The target is chorismate mutase from a Spirochaetales bacterium.

Target sequence: MESRVVAIRGAIQIAEDSCTAIGEATGRLFHAICMANTLLEEEMISIMFSLTPDLKSMNPATALRRNYPSIMVPLFCTQEAVIEGMLPRTIRVIIHCYSTREEIKHIYLDGAATLRRDLENNYS

Starting nanobody, numbered sequentially along its chain: EVKLVESGGGLVQPGGSLRLSCAASGSISSLKAVGWYRQTPGKQRDLVADIMSRGHLYYGDSVKGRFTISRDNTKNTVYLQMNSLKPEDTAVYYCYGAYTLNLIYWGQGTQVTVSS

Predicted complex (target, then binder):
Amino acid sequence: MESRVVAIRGAIQIAEDSCTAIGEATGRLFHAICMANTLLEEEMISIMFSLTPDLKSMNPATALRRNYPSIMVPLFCTQEAVIEGMLPRTIRVIIHCYSTREEIKHIYLDGAATLRRDLENNYS
Amino acid sequence: EVKLVESGGGLVQPGGSLRLSCAASGSISSLKAVGWYRQTPGKQRDLVADIMSRGHLYYGDSVKGRFTISRDNTKNTVYLQMNSLKPEDTAVYYCYGAYTLNLIYWGQGTQVTVSS
């Protein structure tokens, strides 16, 4: 299969703004993305996180480096705009990477599963 | 190196149940994750379910609610309870264990066939 650049999205909703909750949620989300897409670190180009404004206790990029201390992939984190109806306490991620898979699996965990209603038949 | 041996596959009717077992030659508590993939001919392997070392579970959407993954650290064994089986579940099921993203051990696979 020919290798191509793809973007893999994910999100997870957490119960509280704490270092422990953000750390565990970041690890769970990243693991699920990697395993479901058989993604190796060497295939990753960049990892971009976002947080809803009600999450302030920890940067998910810091959490990821703690879980994977040797990671060399560029990391970035931003805050989401406040928009009416937005899902609270949510960490989102996009990973740009090379992949040979025919089907890419976007990962939405816990309360974030509602963000992908239009894809529920196929991926969530 | 960890060796993984699957058992429990077989032929079952639609709506039936099977329990897969995966015996490990080393401690599974030292692995970052353990779980199951499946593969049908001509397709890539798909993640069915796994358990991270901290206990977090993941299920693929097509099996959520029907399959249950568990482990017994004292027996170094990972289990997959498969209920309400459908013909679409027919595949070779592989046990896996991951130390890191890049160091993953695989079993040889066990065939599960769901047909009348």
């Amino acid at each position: 299969m020919e290798s191509r650049v793809v973007a893999i999205r994910g999100a997870i909703q957490i119960a509280e703004d704490s270092c422990t909750a953000i750390g565990e949620a970041t690890g769970r989300l990243f693991h699920a993305i990697c395993m479901a897409n058989t993604l190796l670190e060497e295939e990753m180009i960049s990892i971009m996180f976002s947080l809803t404004p009600d999450l302030k206790s920890m940067n998910p990029a810091t959490a990821l480096r703690r879980n994977y201390p040797s990671i060399m992939v560029p990391l970035f984190c931003t805050q989401e705009a406040v928009i009416e109806g937005m899902l609270p306490r949510t960490i989102r991620v996009i990973i740009h990477c090379y992949s040979t898979r025919e089907e890419i699996k976007h990962i939405y965990l816990d309360g974030a599963a509602t963000l992908r209603r239009d894809l529920e038949n196929n991926y969530s | 190196e960890v060796k993984l041996v699957e058992s429990g596959g077989g032929l079952v009717q639609p709506g039936g149940s099977l329990r897969l077992s995966c015996a490990a030659s080393g401690s599974i508590s030292s692995l970052k994750a353990v779980g199951w993939y499946r593969q049908t001919p001509g397709k890539q392997r798909d993640l069915v379910a796994d358990i991270m070392s901290r206990g977090h579970l993941y299920y693929g959407d097509s099996v959520k609610g029907r399959f249950t993954i568990s482990r017994d650290n004292t027996k170094n064994t990972v289990y997959l309870q498969m209920n309400s089986l459908k013909p679409e579940d027919t595949a070779v099921y592989y046990c896996y264990g991951a130390y890191t993203l890049n160091l993953i051990y695989w079993g040889q696979g066990t065939q599960v066939t769901v047909s009348s």

All structures and binding effects here are predictions from computer models, not measurements.

## Mutant 1

How does changing the binder's tyrosine 58 to phenylalanine affect binding?

The mutant is predicted to outperform the starting design. Both rings at this CDR2 position rest against the target's Ala32, Ile107 and Leu109. These partners are nonpolar, so the patch plausibly prefers a ring without a hydroxyl. This mutant becomes the parent, the best design so far and the base for further edits.

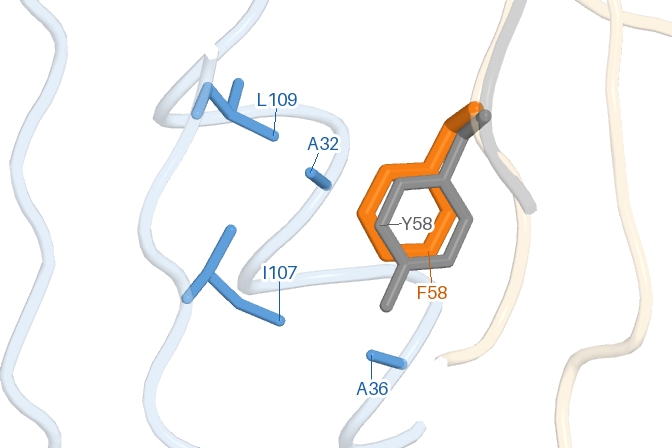
Tyrosine 58 to phenylalanine, with the old side chain in gray, the new one in orange, and target Ala32, Ala36, Ile107 and Leu109 in blue. Only one of the repeated predictions is pictured each time, with dashes for its possible hydrogen bonds; the description keeps to bonds found in a majority of the models.

## Mutant 2

Which way does binding move on changing the parent's phenylalanine 58 to tryptophan?

No clear change is predicted. Tryptophan only grazes the target residues that phenylalanine lies against, while binder Leu101 and Ile104 gain packing with target Glu41 and Met35, respectively. These changes may offset each other. Phe58 stays.

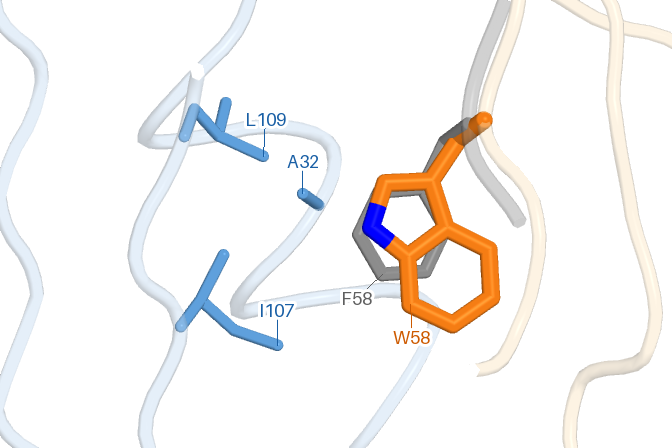
Phenylalanine 58 to tryptophan, beside target Ala32, Ile107 and Leu109.

## Mutant 3

A colleague thinks changing the parent's asparagine 102 to tyrosine weakens binding. Is that so?

Yes, predicted binding is far weaker. Asn102 in CDR3 lightly touches target Leu40 and Glu41, whereas the mutant cannot be placed reliably on the target. A bulky ring may not fit at this edge, and Asn102 stays.

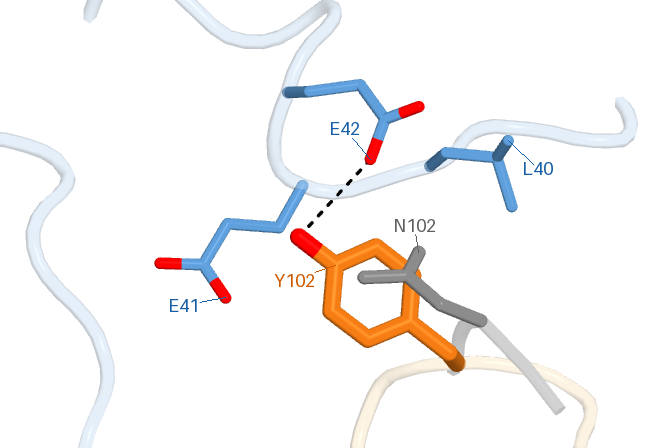
Asparagine 102 to tyrosine, near target Leu40, Glu41 and Glu42.

## Mutant 4

How does a binder with tyrosine 96 to phenylalanine and threonine 100 to serine compare with the parent?

It is predicted to bind better. In CDR3, either ring at 96 lies against target Met35, and neither side chain at 100 makes a lasting target contact. The binder's framework Tyr37 also gains packing with that methionine. A less polar ring may suit its greasy side chain, but neither edit is tested alone. Both are carried forward.

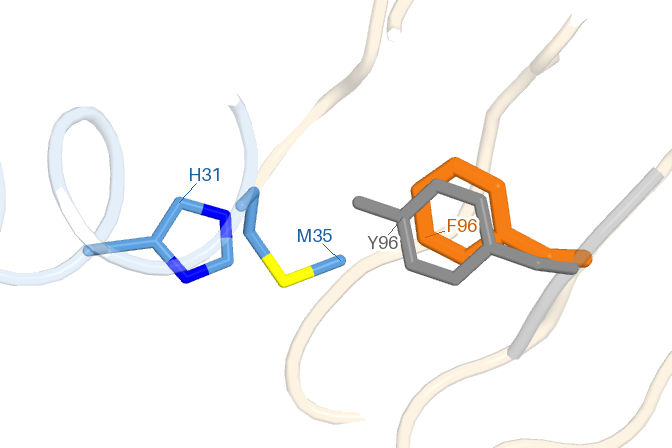
Tyrosine 96 to phenylalanine, beside target His31 and Met35.

## Mutant 5

In which direction does binding go when the parent takes phenylalanine 58 to isoleucine, leucine 101 to lysine, asparagine 102 to aspartate and isoleucine 104 to leucine?

Sharply downward, in the prediction. The parent's Leu101 nestles against target Phe30, Cys34 and Tyr68, and its Asn102 brushes target Leu40 and Glu42. The mutant has no dependable pose. Lysine would bring charge to a hydrophobic patch and aspartate would sit near acidic residues, but the lost ring at 58 or the reshaped side chain at 104 could also matter. None is kept.

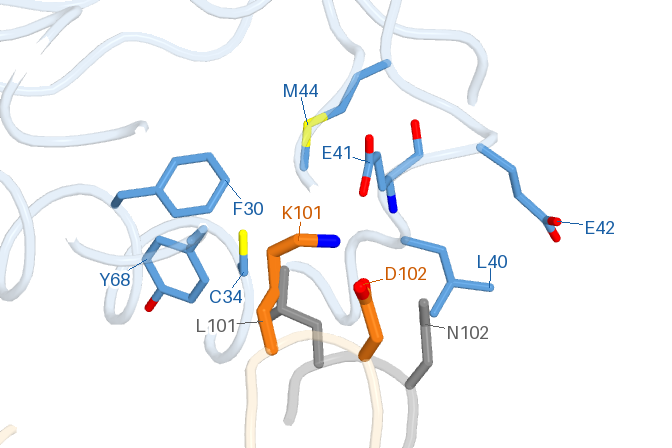
Leucine 101 to lysine and asparagine 102 to aspartate, near target Phe30, Cys34, Leu40, Glu41, Glu42 and Tyr68.

## Mutant 6

Is a binder with phenylalanine 58 to histidine and isoleucine 104 to leucine expected to bind more poorly than the parent?

Yes, it is predicted to bind far more poorly, with no trustworthy placement. Histidine would offer a smaller, more polar ring to target Ala32, Ile107 and Leu109. That seems the likelier cause, since binder Ile104 only skims target Met35, but the edits are not separated. Both are dropped.

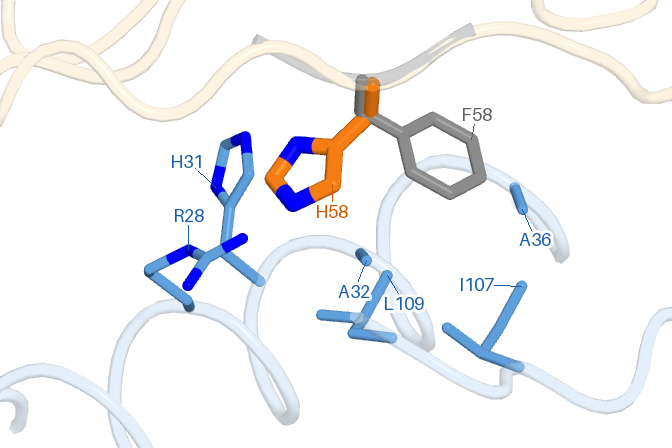
Phenylalanine 58 to histidine, laid onto the parent's pose near target Ala32, Ala36, Ile107 and Leu109.

## Mutant 7

What is the effect of changing the parent's methionine 52 to isoleucine and leucine 101 to isoleucine?

The mutant is expected to fall far short of the parent. Met52 in CDR2 lies along target Arg28 and His31, and binder Leu101 meets target Phe30, Cys34 and Tyr68. After the edits, no reliable complex emerges. Isoleucine is also hydrophobic, but its branch next to the backbone may spoil the fit at either site. Neither edit is kept.

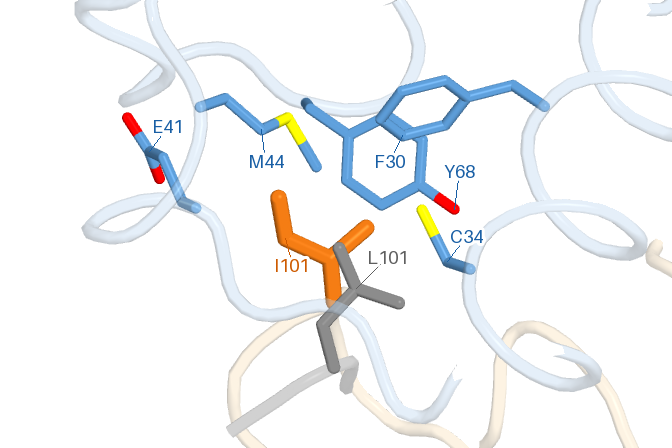
Leucine 101 to isoleucine, among target Phe30, Cys34, Glu41, Met44 and Tyr68.

## Mutant 8

Which way does binding shift on changing the binder's alanine 33 to tyrosine?

The predicted shift is steeply downward. Ala33 in CDR1 just reaches target His31, and with tyrosine the binder's position becomes uncertain. There may be too little room for a large ring, so Ala33 stays.

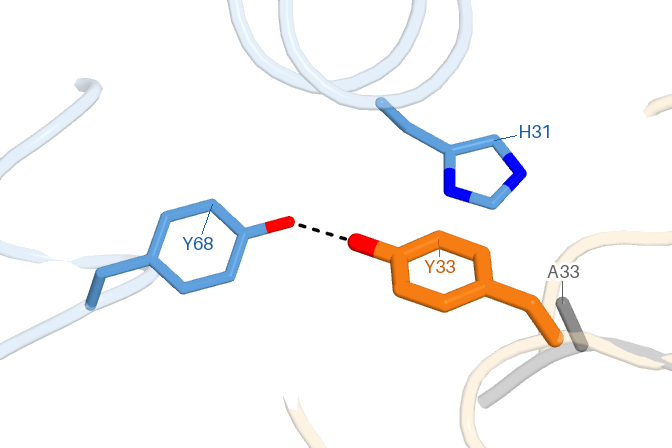
Alanine 33 to tyrosine, near target His31 and Tyr68.

## Mutant 9

A colleague expects weaker binding when the parent takes histidine 56 to threonine, phenylalanine 58 to isoleucine, phenylalanine 96 to isoleucine and leucine 101 to glycine. Does the prediction agree?

Yes, predicted binding is much weaker, and no convincing pose is found. The parent's His56 in CDR2 hydrogen-bonds to target Glu24 and leans on Arg28, while its Phe58, Phe96 and Leu101 cover hydrophobic surfaces. Shrinking them all probably removes too much packing, though no single edit can be blamed. The parent stands.

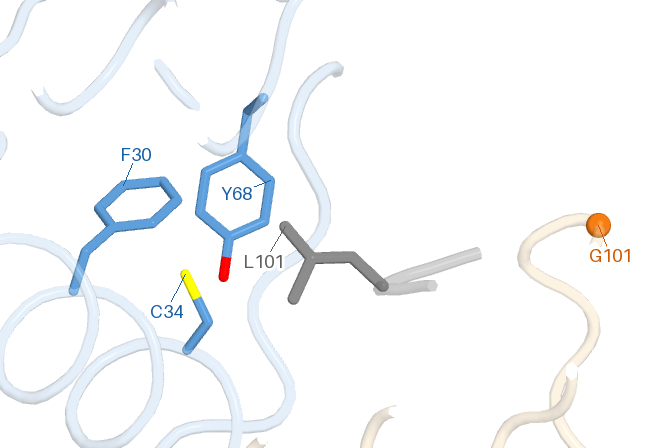
Leucine 101 to glycine, laid onto the parent's pose beside target Phe30, Cys34 and Tyr68.

## Mutant 10

How does the binder fare with aspartate 50 to tryptophan and histidine 56 to glutamine?

It is predicted to underperform the parent by a wide margin. Asp50 and His56 in CDR2 hydrogen-bond to target His31 and Glu24, respectively, and the mutant's contacts cannot be assigned with confidence. Tryptophan could break the first bond and crowd its neighbors, though glutamine may contribute too. Both edits are discarded.

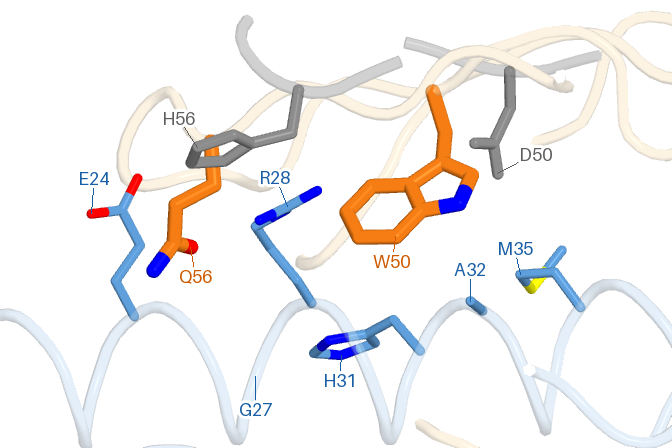
Aspartate 50 to tryptophan and histidine 56 to glutamine, facing target Glu24, Arg28, His31 and Met35.

## Mutant 11

Does binding rise or fall on changing the parent's lysine 32 to arginine?

It is predicted to stay about level. Lys32 in CDR1 only grazes target Asn67, whereas arginine hydrogen-bonds to that residue's backbone and rests on target Tyr68. Binder Asn102 also gains a hydrogen bond to the backbone of target Glu41. The contacts do not explain the lack of benefit, and the parent is unchanged.

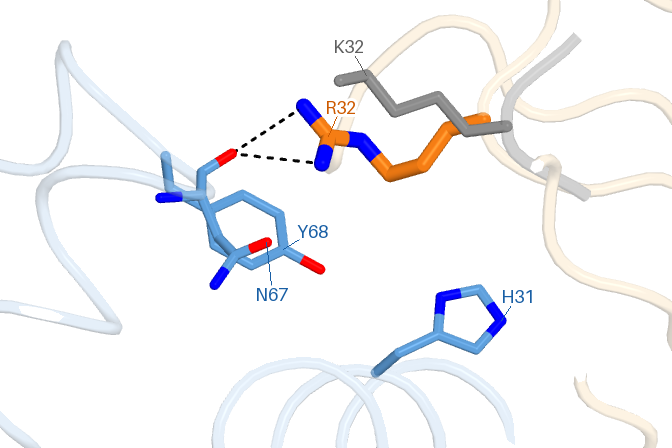
Lysine 32 to arginine, near target His31, Asn67 and Tyr68.

## Mutant 12

A colleague suspects that lysine 32 to arginine, alanine 98 to methionine, tyrosine 99 to valine and isoleucine 104 to phenylalanine together weaken the parent's binding. Do they?

No, the mutant is predicted to bind more strongly. Arg32 again engages target Asn67 and Tyr68. In CDR3, Met98 lightly reaches target His31, Met35 and Tyr68, where alanine makes no steady contact, and Phe104 settles against target Met35, which isoleucine only skims. Position 99 has no lasting contact either way.

Elsewhere, binder Gln44 gains a hydrogen bond to target Thr100, Phe58 adds target Ala36, and Leu101 trades target Cys34 for Glu41. Since Arg32 alone changes little, fuller cover of target Met35 is a plausible explanation, but the credit belongs to the group. All four edits enter the parent.

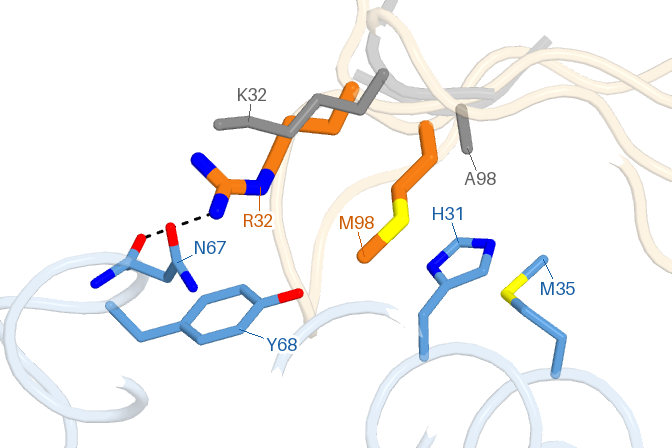
Lysine 32 to arginine and alanine 98 to methionine, beside target His31, Met35, Asn67 and Tyr68.

## Mutant 13

How does changing the binder's methionine 52 to serine affect it?

It is expected to bind far worse than the parent. Methionine spans target Arg28 and His31, but serine keeps only a faint touch on His31. The pose shifts, and binder Tyr37 loses its packing with target Met35. This suggests that a long nonpolar side chain helps seat the binder against the helix. Met52 stays.

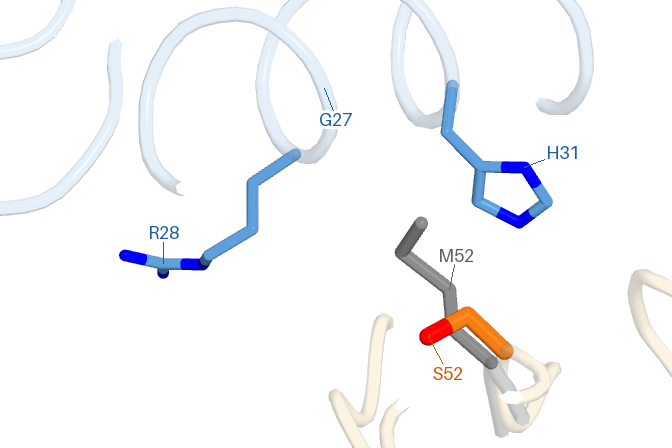
Methionine 52 to serine, beside target Gly27, Arg28 and His31.

## Mutant 14

In which direction does binding move on changing the parent's methionine 98 to tryptophan?

Downward, according to the prediction. Tryptophan presses against target His31, Cys34, Met35 and Tyr68, a surface that methionine touches only lightly. However, binder Tyr37 loses its packing with target Met35, and binder Gln44 moves its hydrogen bonds from target Thr100 to the backbone of Glu102 and Glu103. The large ring may gain local contact at the expense of the framework's fit. Met98 stays.

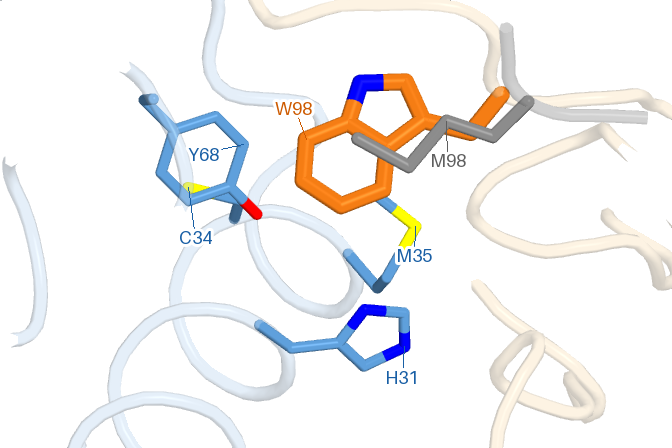
Methionine 98 to tryptophan, among target His31, Cys34, Met35 and Tyr68.

## Mutant 15

Is a binder with leucine 101 to asparagine and phenylalanine 104 to tryptophan predicted to bind more poorly than the parent, as a colleague believes?

Yes, its computed binding is far poorer. Leu101 sits against target Phe30, Glu41 and Tyr68, while asparagine merely brushes Leu40, Glu41 and Tyr68. Binder Gln44 and Asn102 lose hydrogen bonds to the target's backbone. Trp104 still meets target Met35, so lost hydrophobic packing at 101 is the likelier cause, though unproven. Neither edit is kept.

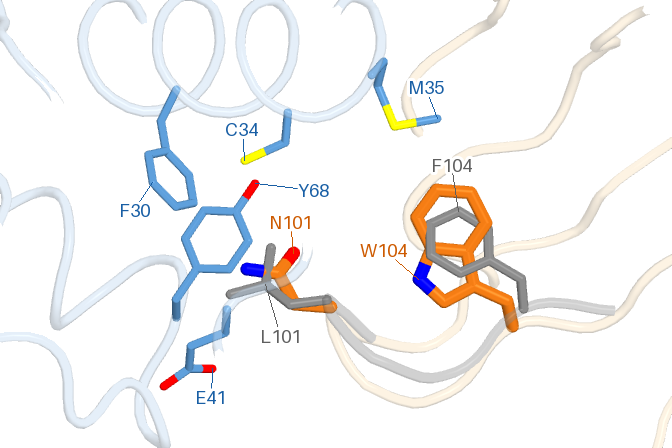
Leucine 101 to asparagine and phenylalanine 104 to tryptophan, near target Phe30, Met35, Glu41 and Tyr68.

## Mutant 16

Which way does binding go when the parent takes arginine 32 to lysine, phenylalanine 96 to tyrosine, methionine 98 to alanine and phenylalanine 104 to isoleucine?

Modelled binding drops a long way. Lys32 keeps target Tyr68 but lacks the hydrogen bond to Asn67. Binder Tyr96 still lies against target Met35, but Ala98 has no steady contact and Ile104 hardly reaches it. These reversions fit the idea that a nonpolar enclosure around that methionine matters, without isolating any position. The parent stands.

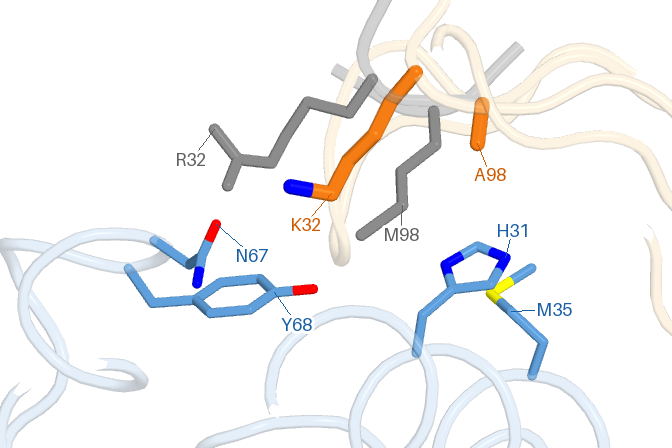
Arginine 32 to lysine and methionine 98 to alanine, near target His31, Met35, Asn67 and Tyr68.

## Mutant 17

How does a binder with aspartate 50 to histidine, arginine 54 to lysine, histidine 56 to threonine and phenylalanine 104 to tryptophan compare with the parent?

It is predicted to bind much less well. His50 keeps the hydrogen bond to target His31 and adds packing with His31 and Met35, while binder Trp104 extends to target Thr38 and Leu40. But in CDR2, Lys54 loses a light touch on target Glu24, and Thr56 loses contact with target Arg28. Binder Tyr37 and Gln44 change as in mutant 14, so added bulk may again unsettle the framework. None of the edits is kept.

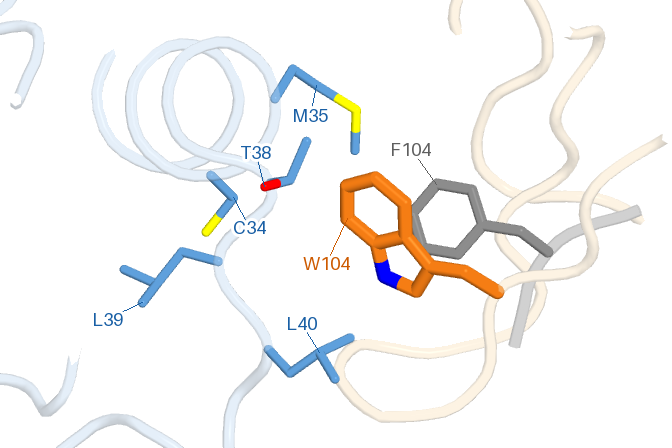
Phenylalanine 104 to tryptophan, beside target Met35, Thr38 and Leu40.

## What the target wants

The best design is mutant 12, which is predicted to bind far better than the start, with a confidently modelled interface. Its new residues are Arg32, Phe58, Phe96, Met98, Val99, Ser100 and Phe104.

Final sequence: EVKLVESGGGLVQPGGSLRLSCAASGSISSLRAVGWYRQTPGKQRDLVADIMSRGHLFYGDSVKGRFTISRDNTKNTVYLQMNSLKPEDTAVYYCFGMVSLNLFYWGQGTQVTVSS

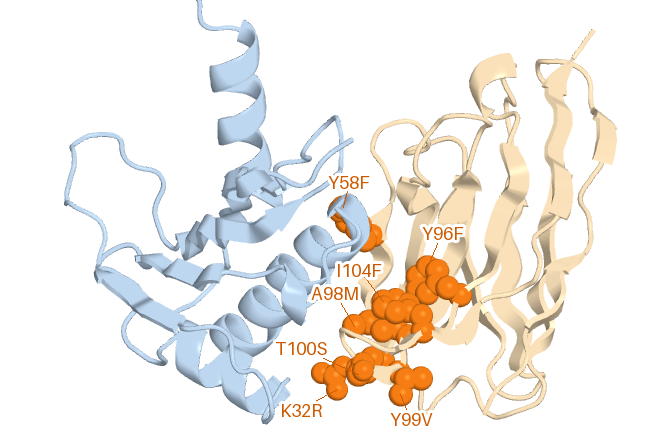
The whole final complex, with the target in pale blue, the binder in pale orange and the side chains that differ from the start as orange spheres.

The predictions favor well-fitted hydrophobic cover along the target helix that carries Arg28, His31 and Met35. Binder Tyr37, Leu47, Phe96 and Phe104 surround target Met35, with flexible methionine preferred over tryptophan nearby at binder position 98. The binder does best with a long nonpolar side chain at 52 and a hydrophobic ring at 58, where phenylalanine and tryptophan are comparable. Leucine at 101 appears to suit target Phe30 and Tyr68, although it is only ever replaced alongside other edits.

Polar contacts complete the favored interface. Binder Asp50 hydrogen-bonds to target His31, Arg32 to target Asn67, Asn102 to target Glu41 and Gln44 to target Thr100. The framework's Asp46 and Asp61 form salt bridges with target Arg101 and Arg116, though no edit tests them.

The predictions disfavor tyrosine at binder positions 33 and 102 and serine at 52. Less certainly, because the edits come in groups, they disfavor polar or tiny residues at 101, smaller side chains at 58, and replacing Asp50 or His56. They also argue against extra bulk that gains local contacts while disturbing those of binder Tyr37 and Gln44.